Substitutions in a minibinder against 3-deoxy-D-manno-octulosonate 8-phosphate phosphatase

The site on this Bacteroidota enzyme, 3-deoxy-D-manno-octulosonate 8-phosphate phosphatase, posed a mixed chemical problem. Nonpolar side chains lay among charged groups, amides and strand backbone, so a binder had to cover greasy surface without stranding polar atoms away from water. All structures and binding effects described here were computed and are not experimental findings.

Target sequence: MNYKAKLKDIKALFFDCDGVLTDGSITLFPDGTQTRTMNVKDGFAIQVAASKKYILAIITGARSKEIRNRFNDLGVTEVYLNCVKKIDTFNILLNKYNLKSNHVLYMGDDIPDIEVLKNVGLSCCPSDAIYQVKKIVDYISPLKGGNGCVRDVIEQVLKIQQNWPNEIHT

Starting binder, 63 residues: MLEKENLELSKEAQKIMKRDPKKGKEEIIKVFDKFYQKHKKELFKDNDALGNYLQMKGSMLAQ

Computed backbone of the complex, before any changes:
Amino acid sequence: MNYKAKLKDIKALFFDCDGVLTDGSITLFPDGTQTRTMNVKDGFAIQVAASKKYILAIITGARSKEIRNRFNDLGVTEVYLNCVKKIDTFNILLNKYNLKSNHVLYMGDDIPDIEVLKNVGLSCCPSDAIYQVKKIVDYISPLKGGNGCVRDVIEQVLKIQQNWPNEIHT
Amino acid sequence: MLEKENLELSKEAQKIMKRDPKKGKEEIIKVFDKFYQKHKKELFKDNDALGNYLQMKGSMLAQ
């Protein structure tokens, strides 16, 4: 019921890409290439979480290998492209890292995320997620996809666990 | 490291679906699970191989 109590148990942070780490926009070029815009504030939070040994994963139906490159550069090795059934990837990651569902935060925004969201310990979505997702999640970020919603949840987890960077001494 | 094994898995799954597209899904689940259990340690060390396994399974079962 109170999502803040769940933050203390989180050891793993899993995210969809489009509509979560992006605003859902894709620019299409005549040669078939696609571009995406991502938020550097989300990137900083991911890098901090990786440095503090949280288990991070990106689980996306997207095919662009550039997604892997960006998140590998931020310290995320678990990047799964072309996911048809995200729940299968989720369950395998639980097994790989010997995680229970209450250790995992997942943020998704659309129908392909629903099965994972129903099975994760702390389910989240951006403010512009579809209604069906907003109806079932534990926490709705006040921030939109691609506009800081990922940093919002990472910062909350890390702060309550004393792992977020401290401000300058006063 | 699992390229040959992935090809053999794909061929086996395609044969099963051609033989019985409606009833083959249960057999395919067992085939993919057996492959996973046999190669789990190798899959966990190679995220491209694990991703290919997951994508192949999902695509076959979504047909």

The binder met the target through its second and third helices. Each variant was made from, and compared with, the best design so far, called the parent.

(1) L50E replaced a third-helix leucine that lay against the target's Tyr80 and Ile92. Our calculations indicated that it strongly disfavored complex formation. No reliable binding arrangement emerged, probably because a carboxylate is costly to bury against nonpolar side chains.

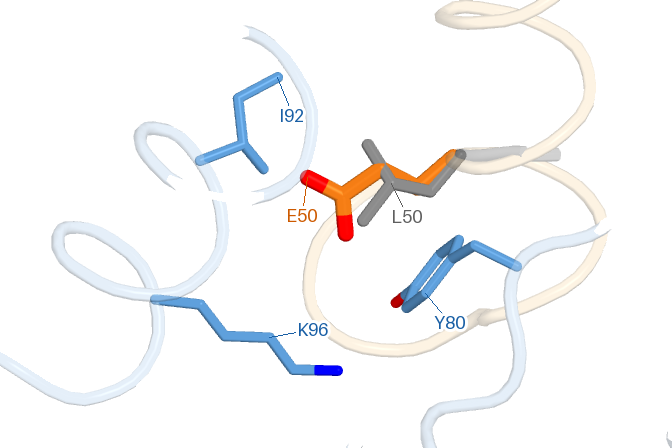
L50E overlaid on the parent's pose near target Tyr80, Ile92 and Lys96, with the old side chain gray, the new one orange and target residues blue. The close-ups each come from a single predicted structure, whose polar contacts are dashed; a bond that most other predictions lack is treated as absent in the text.

(2) F44Q changed a second-helix phenylalanine that rested on the target's Lys96 and hydrogen-bonded to it through the backbone. By the model's reckoning, this variant was a much weaker binder than the parent. It could not be placed with confidence, suggesting that an amide was a poor substitute for a ring along the lysine's hydrocarbon stem.

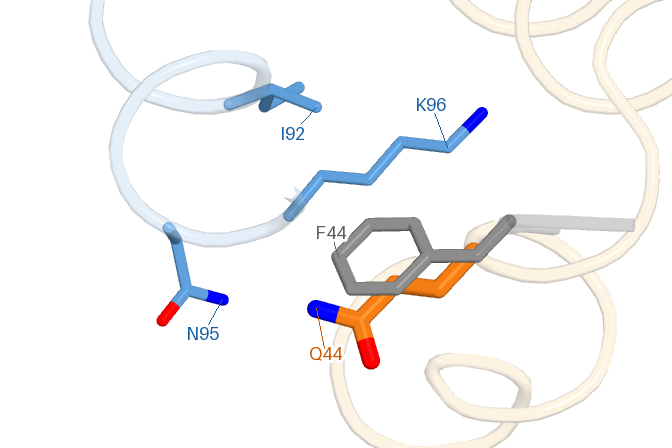
F44Q near target Ile92, Asn95 and Lys96.

(3) N47L removed a third-helix asparagine that hydrogen-bonded to the target's Lys96 and to the backbone of its Thr77. The variant fell far below the parent in predicted binding, and its position on the target became uncertain. Leucine is similar in size but cannot make side-chain hydrogen bonds, so both partners were probably left unsatisfied.

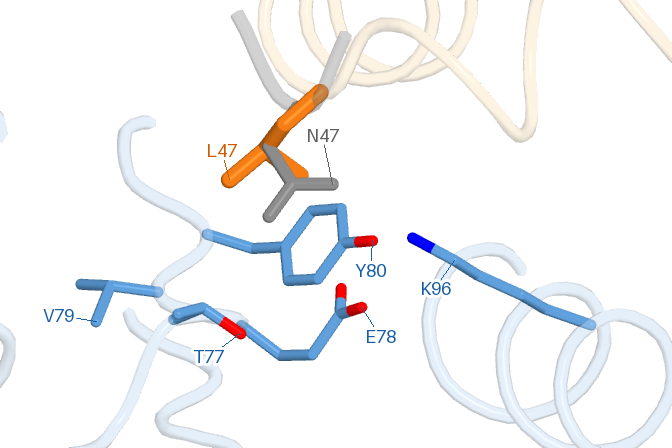
N47L near target Thr77, Tyr80 and Lys96.

(4) K40R and Y53R were introduced together. The binder's Lys40, in the second helix, had grazed target Asn95, while its Tyr53, in the third, had covered target Ile92. With both substitutions, the modelled binder held the target far less firmly and found no dependable orientation. Exchanging a ring for a charge beside Ile92 was a plausible cause, although this pair could not separate the effects.

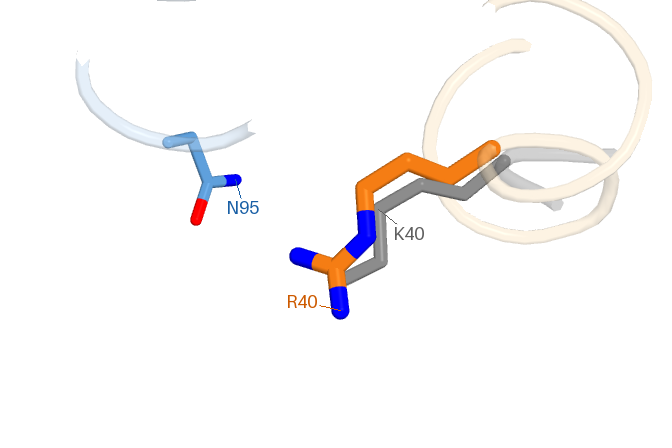
K40R overlaid on the parent's pose beside target Asn95.

(5) Q55Y altered a third-helix glutamine that touched the target's Asn82. Predicted affinity rose sharply, and the variant became the parent. Tyr55 lay against target Arg63, Leu81 and Asn82, with a backbone hydrogen bond to the last. Elsewhere, the binder's Leu61 reached target Val84 and Lys85, while its Leu54 lost contact with Ile92. The broad ring probably covered this loop surface more fully than glutamine had.

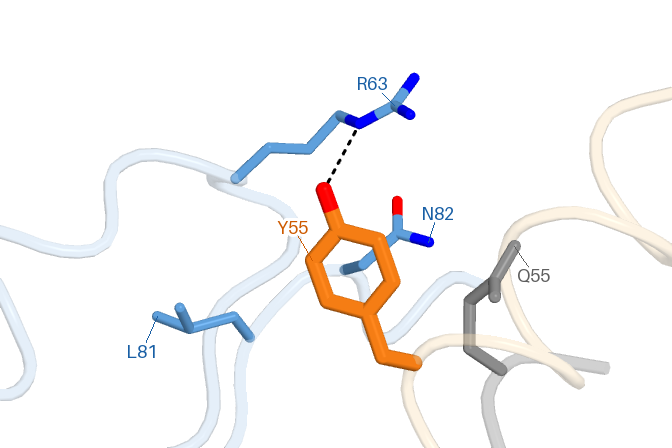
Q55Y near target Arg63, Leu81 and Asn82.

(6) K40Y and Y55R replaced the lysine at the fringe of target Asn95 and the tyrosine lying on Arg63, Leu81 and Asn82. Our calculations indicated that the pair strongly disfavored binding, and no credible complex resulted. Arginine at position 55 would have removed the ring and brought a positive charge near target Arg63, but K40Y may also have contributed.

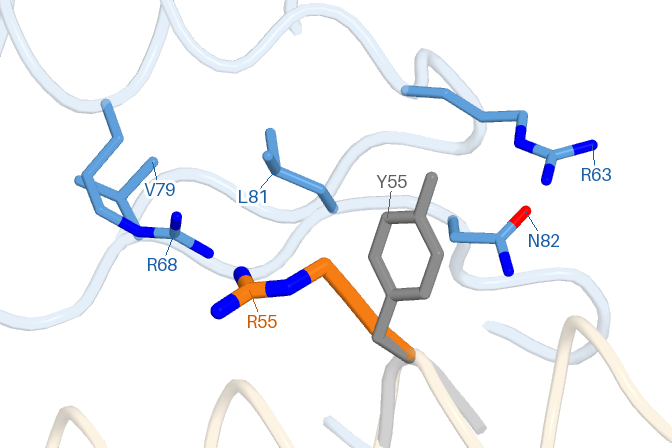
Y55R overlaid on the parent's pose near target Arg63, Leu81 and Asn82.

(7) L54V shortened a third-helix leucine that contacted the target's Tyr80 and Thr89. The model rated this variant a stronger binder, and it became the parent. Val54 touched only Tyr80, and the binder's Asn47 lost a hydrogen bond to target Glu78. These losses did not explain the gain, though a smaller side chain may have let the helix settle more comfortably.

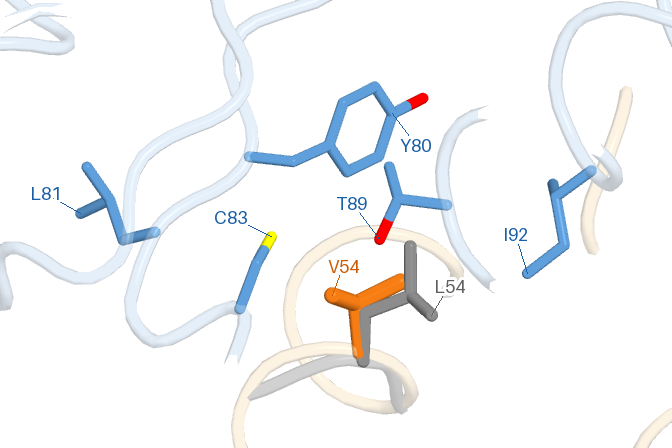
L54V near target Tyr80, Thr89 and Ile92.

(8) G51Q and M60F were combined in the third helix. Gly51 had only brushed the target's Arg68 and Tyr80, and Met60 had made no consistent contact. The variant outperformed the parent in predicted binding, and both substitutions were carried forward. Gln51 lay against target Arg68, Val79 and Tyr80 and hydrogen-bonded to the backbone of Thr77 and Val79, while the binder's Asn47 gained a hydrogen bond to Tyr80. Phe60 had no lasting contact with the target. An amide pairing with strand backbone was thus the likelier source of the gain, but neither substitution was tested alone.

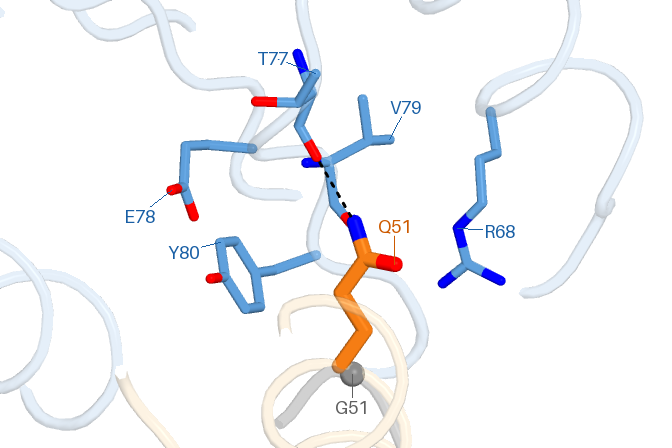
G51Q near target Arg68, Thr77, Val79 and Tyr80.

(9) N47H and Y55N changed the asparagine bonded to target Thr77, Tyr80 and Lys96, and the tyrosine covering Arg63, Leu81 and Asn82. With these substitutions, the binder was predicted to hold the target much less firmly, and no well-defined complex formed. Histidine may have fitted the hydrogen-bond geometry poorly, and asparagine offered little of tyrosine's surface. Either could have accounted for the loss.

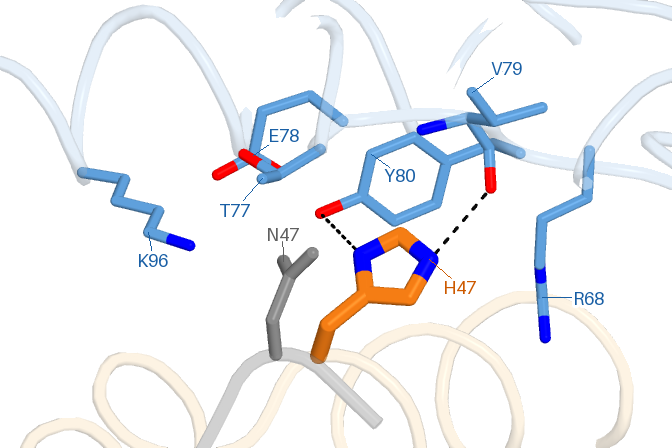
N47H near target Thr77, Tyr80 and Lys96.

(10) L50W enlarged the leucine seated on the target's Tyr80 and Ile92. Expected affinity dropped steeply, and the binder could not be positioned reliably. Together with L50E, this suggested that position 50 needed both nonpolar character and moderate size, the indole probably being too bulky.

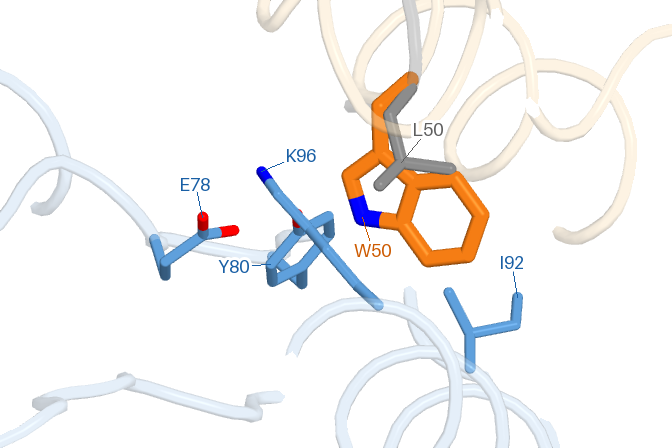
L50W overlaid on the parent's pose near target Tyr80, Ile92 and Lys96.

(11) Y36F removed the hydroxyl from a second-helix tyrosine that lay on the target's Ile92 and hydrogen-bonded to its Asn95. Our calculations indicated that the substitution was roughly neutral, and the parent was retained. Phe36 kept the Ile92 contact without the hydrogen bond. That bond apparently added little, as often happens where water can compete.

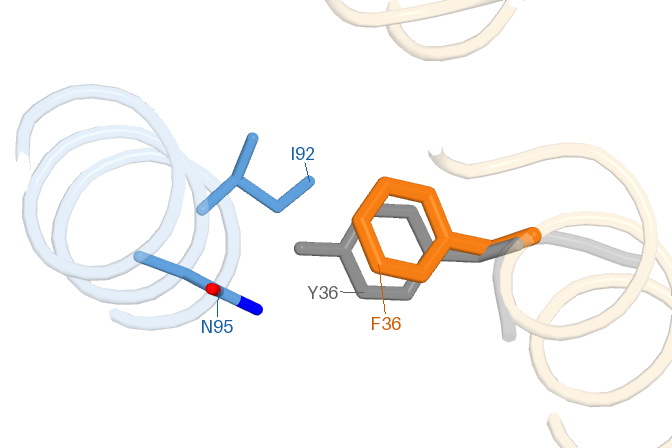
Y36F near target Ile92 and Asn95.

(12) Y36W put a larger ring in place of the same tyrosine, beside target Ile92 and Asn95. By the model's reckoning, the variant was a weaker binder than the parent. Trp36 still touched Ile92 but made no bond to Asn95. The binder's Gln51 gained a hydrogen bond to target Arg68, whereas its Lys57 lost a salt bridge to Asp88 and its Leu61 left Val84. Since phenylalanine had also lacked the Asn95 bond, the likelier cause was extra bulk shifting the binder.

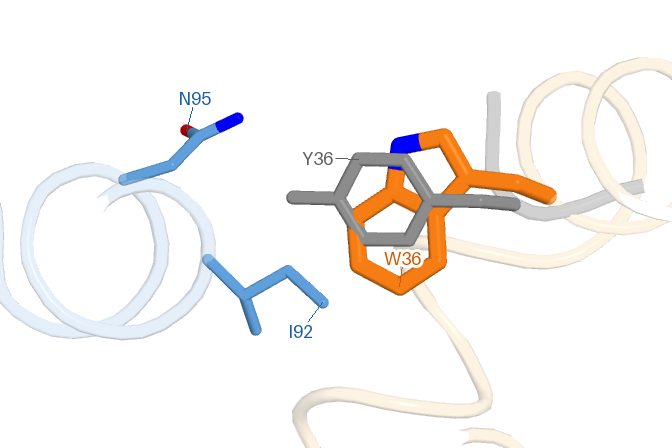
Y36W near target Ile92 and Asn95.

(13) Q51G and Y55Q restored two starting residues, removing the glutamine bonded to the target's Thr77 and Val79 backbone and the ring on its Arg63, Leu81 and Asn82. The variant greatly underperformed the parent in computed binding. Gly51 merely skimmed Tyr80, and Gln55 kept only the contact and backbone bond with Asn82. The binder's Asn47 gained a bond to Thr77 but lost one to Tyr80, and its Leu61 left Val84. Reduced coverage at both positions probably mattered, in unknown proportions.

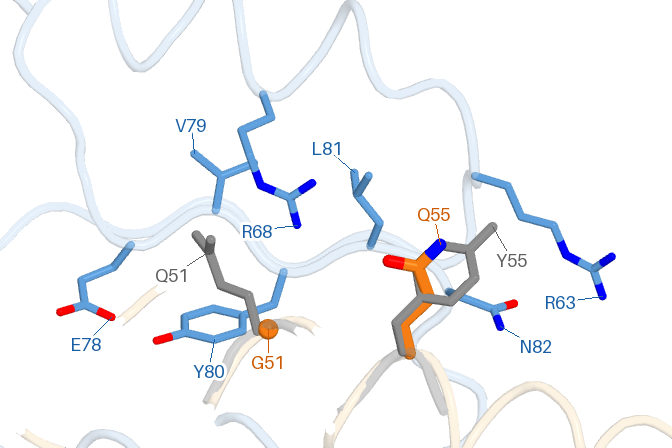
Q51G and Y55Q near target Arg63, Arg68, Val79, Tyr80, Leu81 and Asn82.

(14) L61Y replaced a leucine near the binder's C-terminus that rested on the target's Val84. With this substitution, the modelled binder held the target less firmly. Yet Tyr61 touched Val84 and Lys85 and hydrogen-bonded to Asp88, and the binder's Gln51 gained a bond to Arg68. The added contacts did not explain the decline.

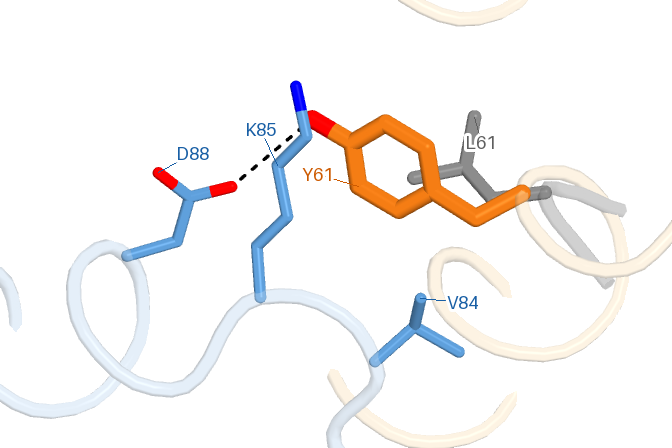
L61Y near target Val84, Lys85 and Asp88.

(15) K40Q exchanged the lysine that grazed the target's Asn95 for a neutral amide. Predicted affinity stayed about level, and the substitution was not kept. Gln40 hydrogen-bonded to Asn95, but a bond at this edge probably did little more than replace bonds to water.

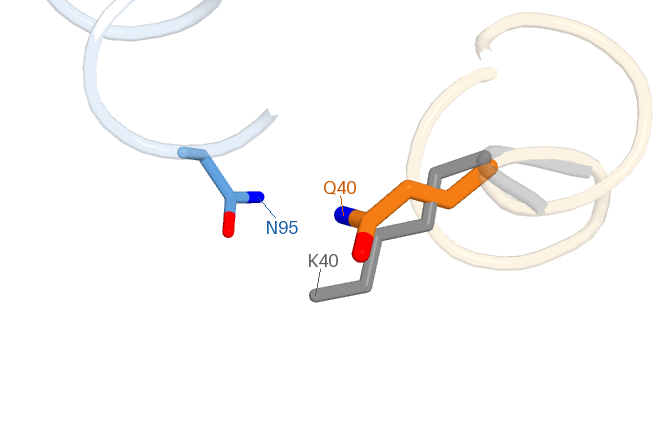
K40Q beside target Asn95.

(16) K40R, now made alone, changed the same lysine near target Asn95 while preserving its charge. Our calculations indicated little effect on complex formation, and the parent remained. Arg40 made no persistent contact with the target. This tolerance pointed to Y53R as the damaging substitution in variant 4, although that variant had a different parent.

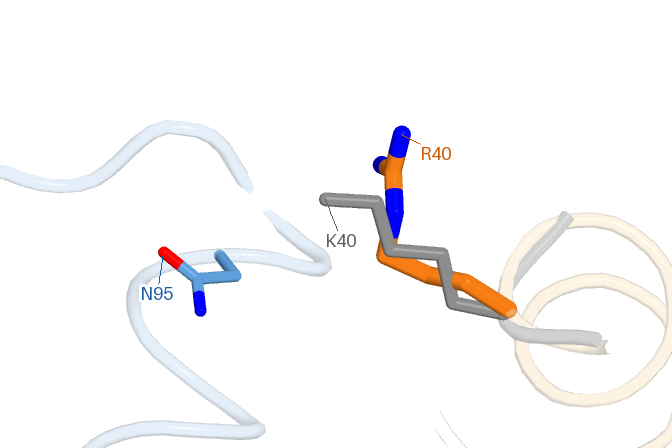
K40R beside target Asn95.

(17) F44E placed a carboxylate where the binder's phenylalanine lay across target Asn95 and Lys96. The model judged the variant a weaker binder than the parent. Glu44 touched Lys96 without forming a salt bridge and lost Asn95, although the binder's Gln51 gained a bond to Arg68. As with F44Q, a polar side chain seemed unable to replace the ring's surface, even with a charge opposite to the lysine's.

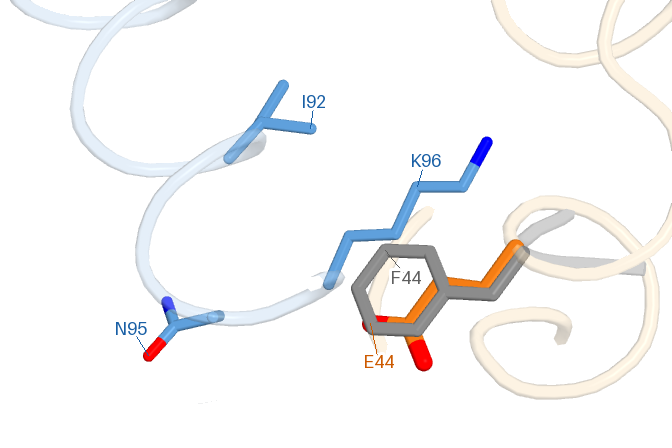
F44E near target Ile92, Asn95 and Lys96.

(18) F44P and L61D replaced the phenylalanine on target Asn95 and Lys96 and the leucine on Val84. The variant trailed the parent in predicted binding. Pro44 touched only Lys96, and Asp61 contacted Val84 and Lys85 but sat close to the like-charged Asp88. The binder's Gln51 gained a bond to Arg68, while its Asn47 lost the one to Tyr80. Lost ring surface, proline's strain on a helix and charge repulsion could each have contributed.

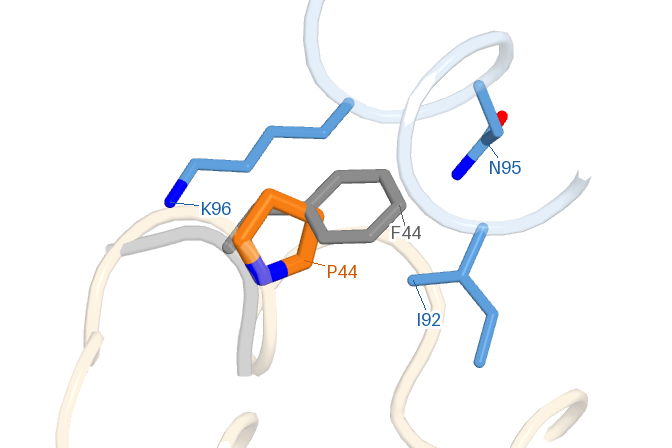
F44P near target Ile92, Asn95 and Lys96.

The best design was variant 8, which carried G51Q, L54V, Q55Y and M60F. It was predicted to bind far better than the starting design, through a confidently modelled interface.

Final binder: MLEKENLELSKEAQKIMKRDPKKGKEEIIKVFDKFYQKHKKELFKDNDALQNYVYMKGSFLAQ

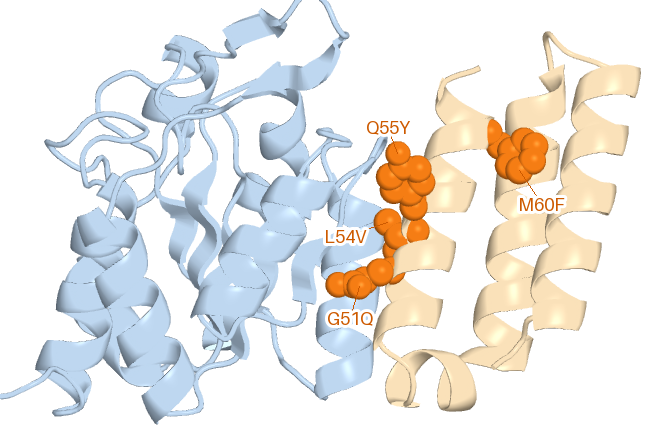
The whole final complex, with the target pale blue, the binder pale orange and side chains that differ from the start as orange spheres.

Overall, the predictions favored nonpolar cover of suitable size on the target's Tyr80 and Ile92: leucine at binder position 50, valine over leucine at 54, tyrosine or phenylalanine at 36 and probably the original tyrosine at 53. They also favored aromatic rings on the flanks, with Tyr55 against target Arg63, Leu81 and Asn82, and Phe44 against Asn95 and Lys96. Amides suited the target's strand backbone, where the binder's Asn47 and, less certainly, Gln51 supplied hydrogen bonds. Leucine was preferred at 61, beside target Val84, while position 40 accepted lysine, glutamine or arginine.

The predictions disfavored glutamate at 50, tryptophan at 36 or 50, polar replacements for Phe44, leucine at 47 and tyrosine at 61. Every variant that gave up Tyr55 also fared much worse, though each carried a second substitution. An added hydrogen bond at the edge of the site was not in itself enough to improve predicted binding.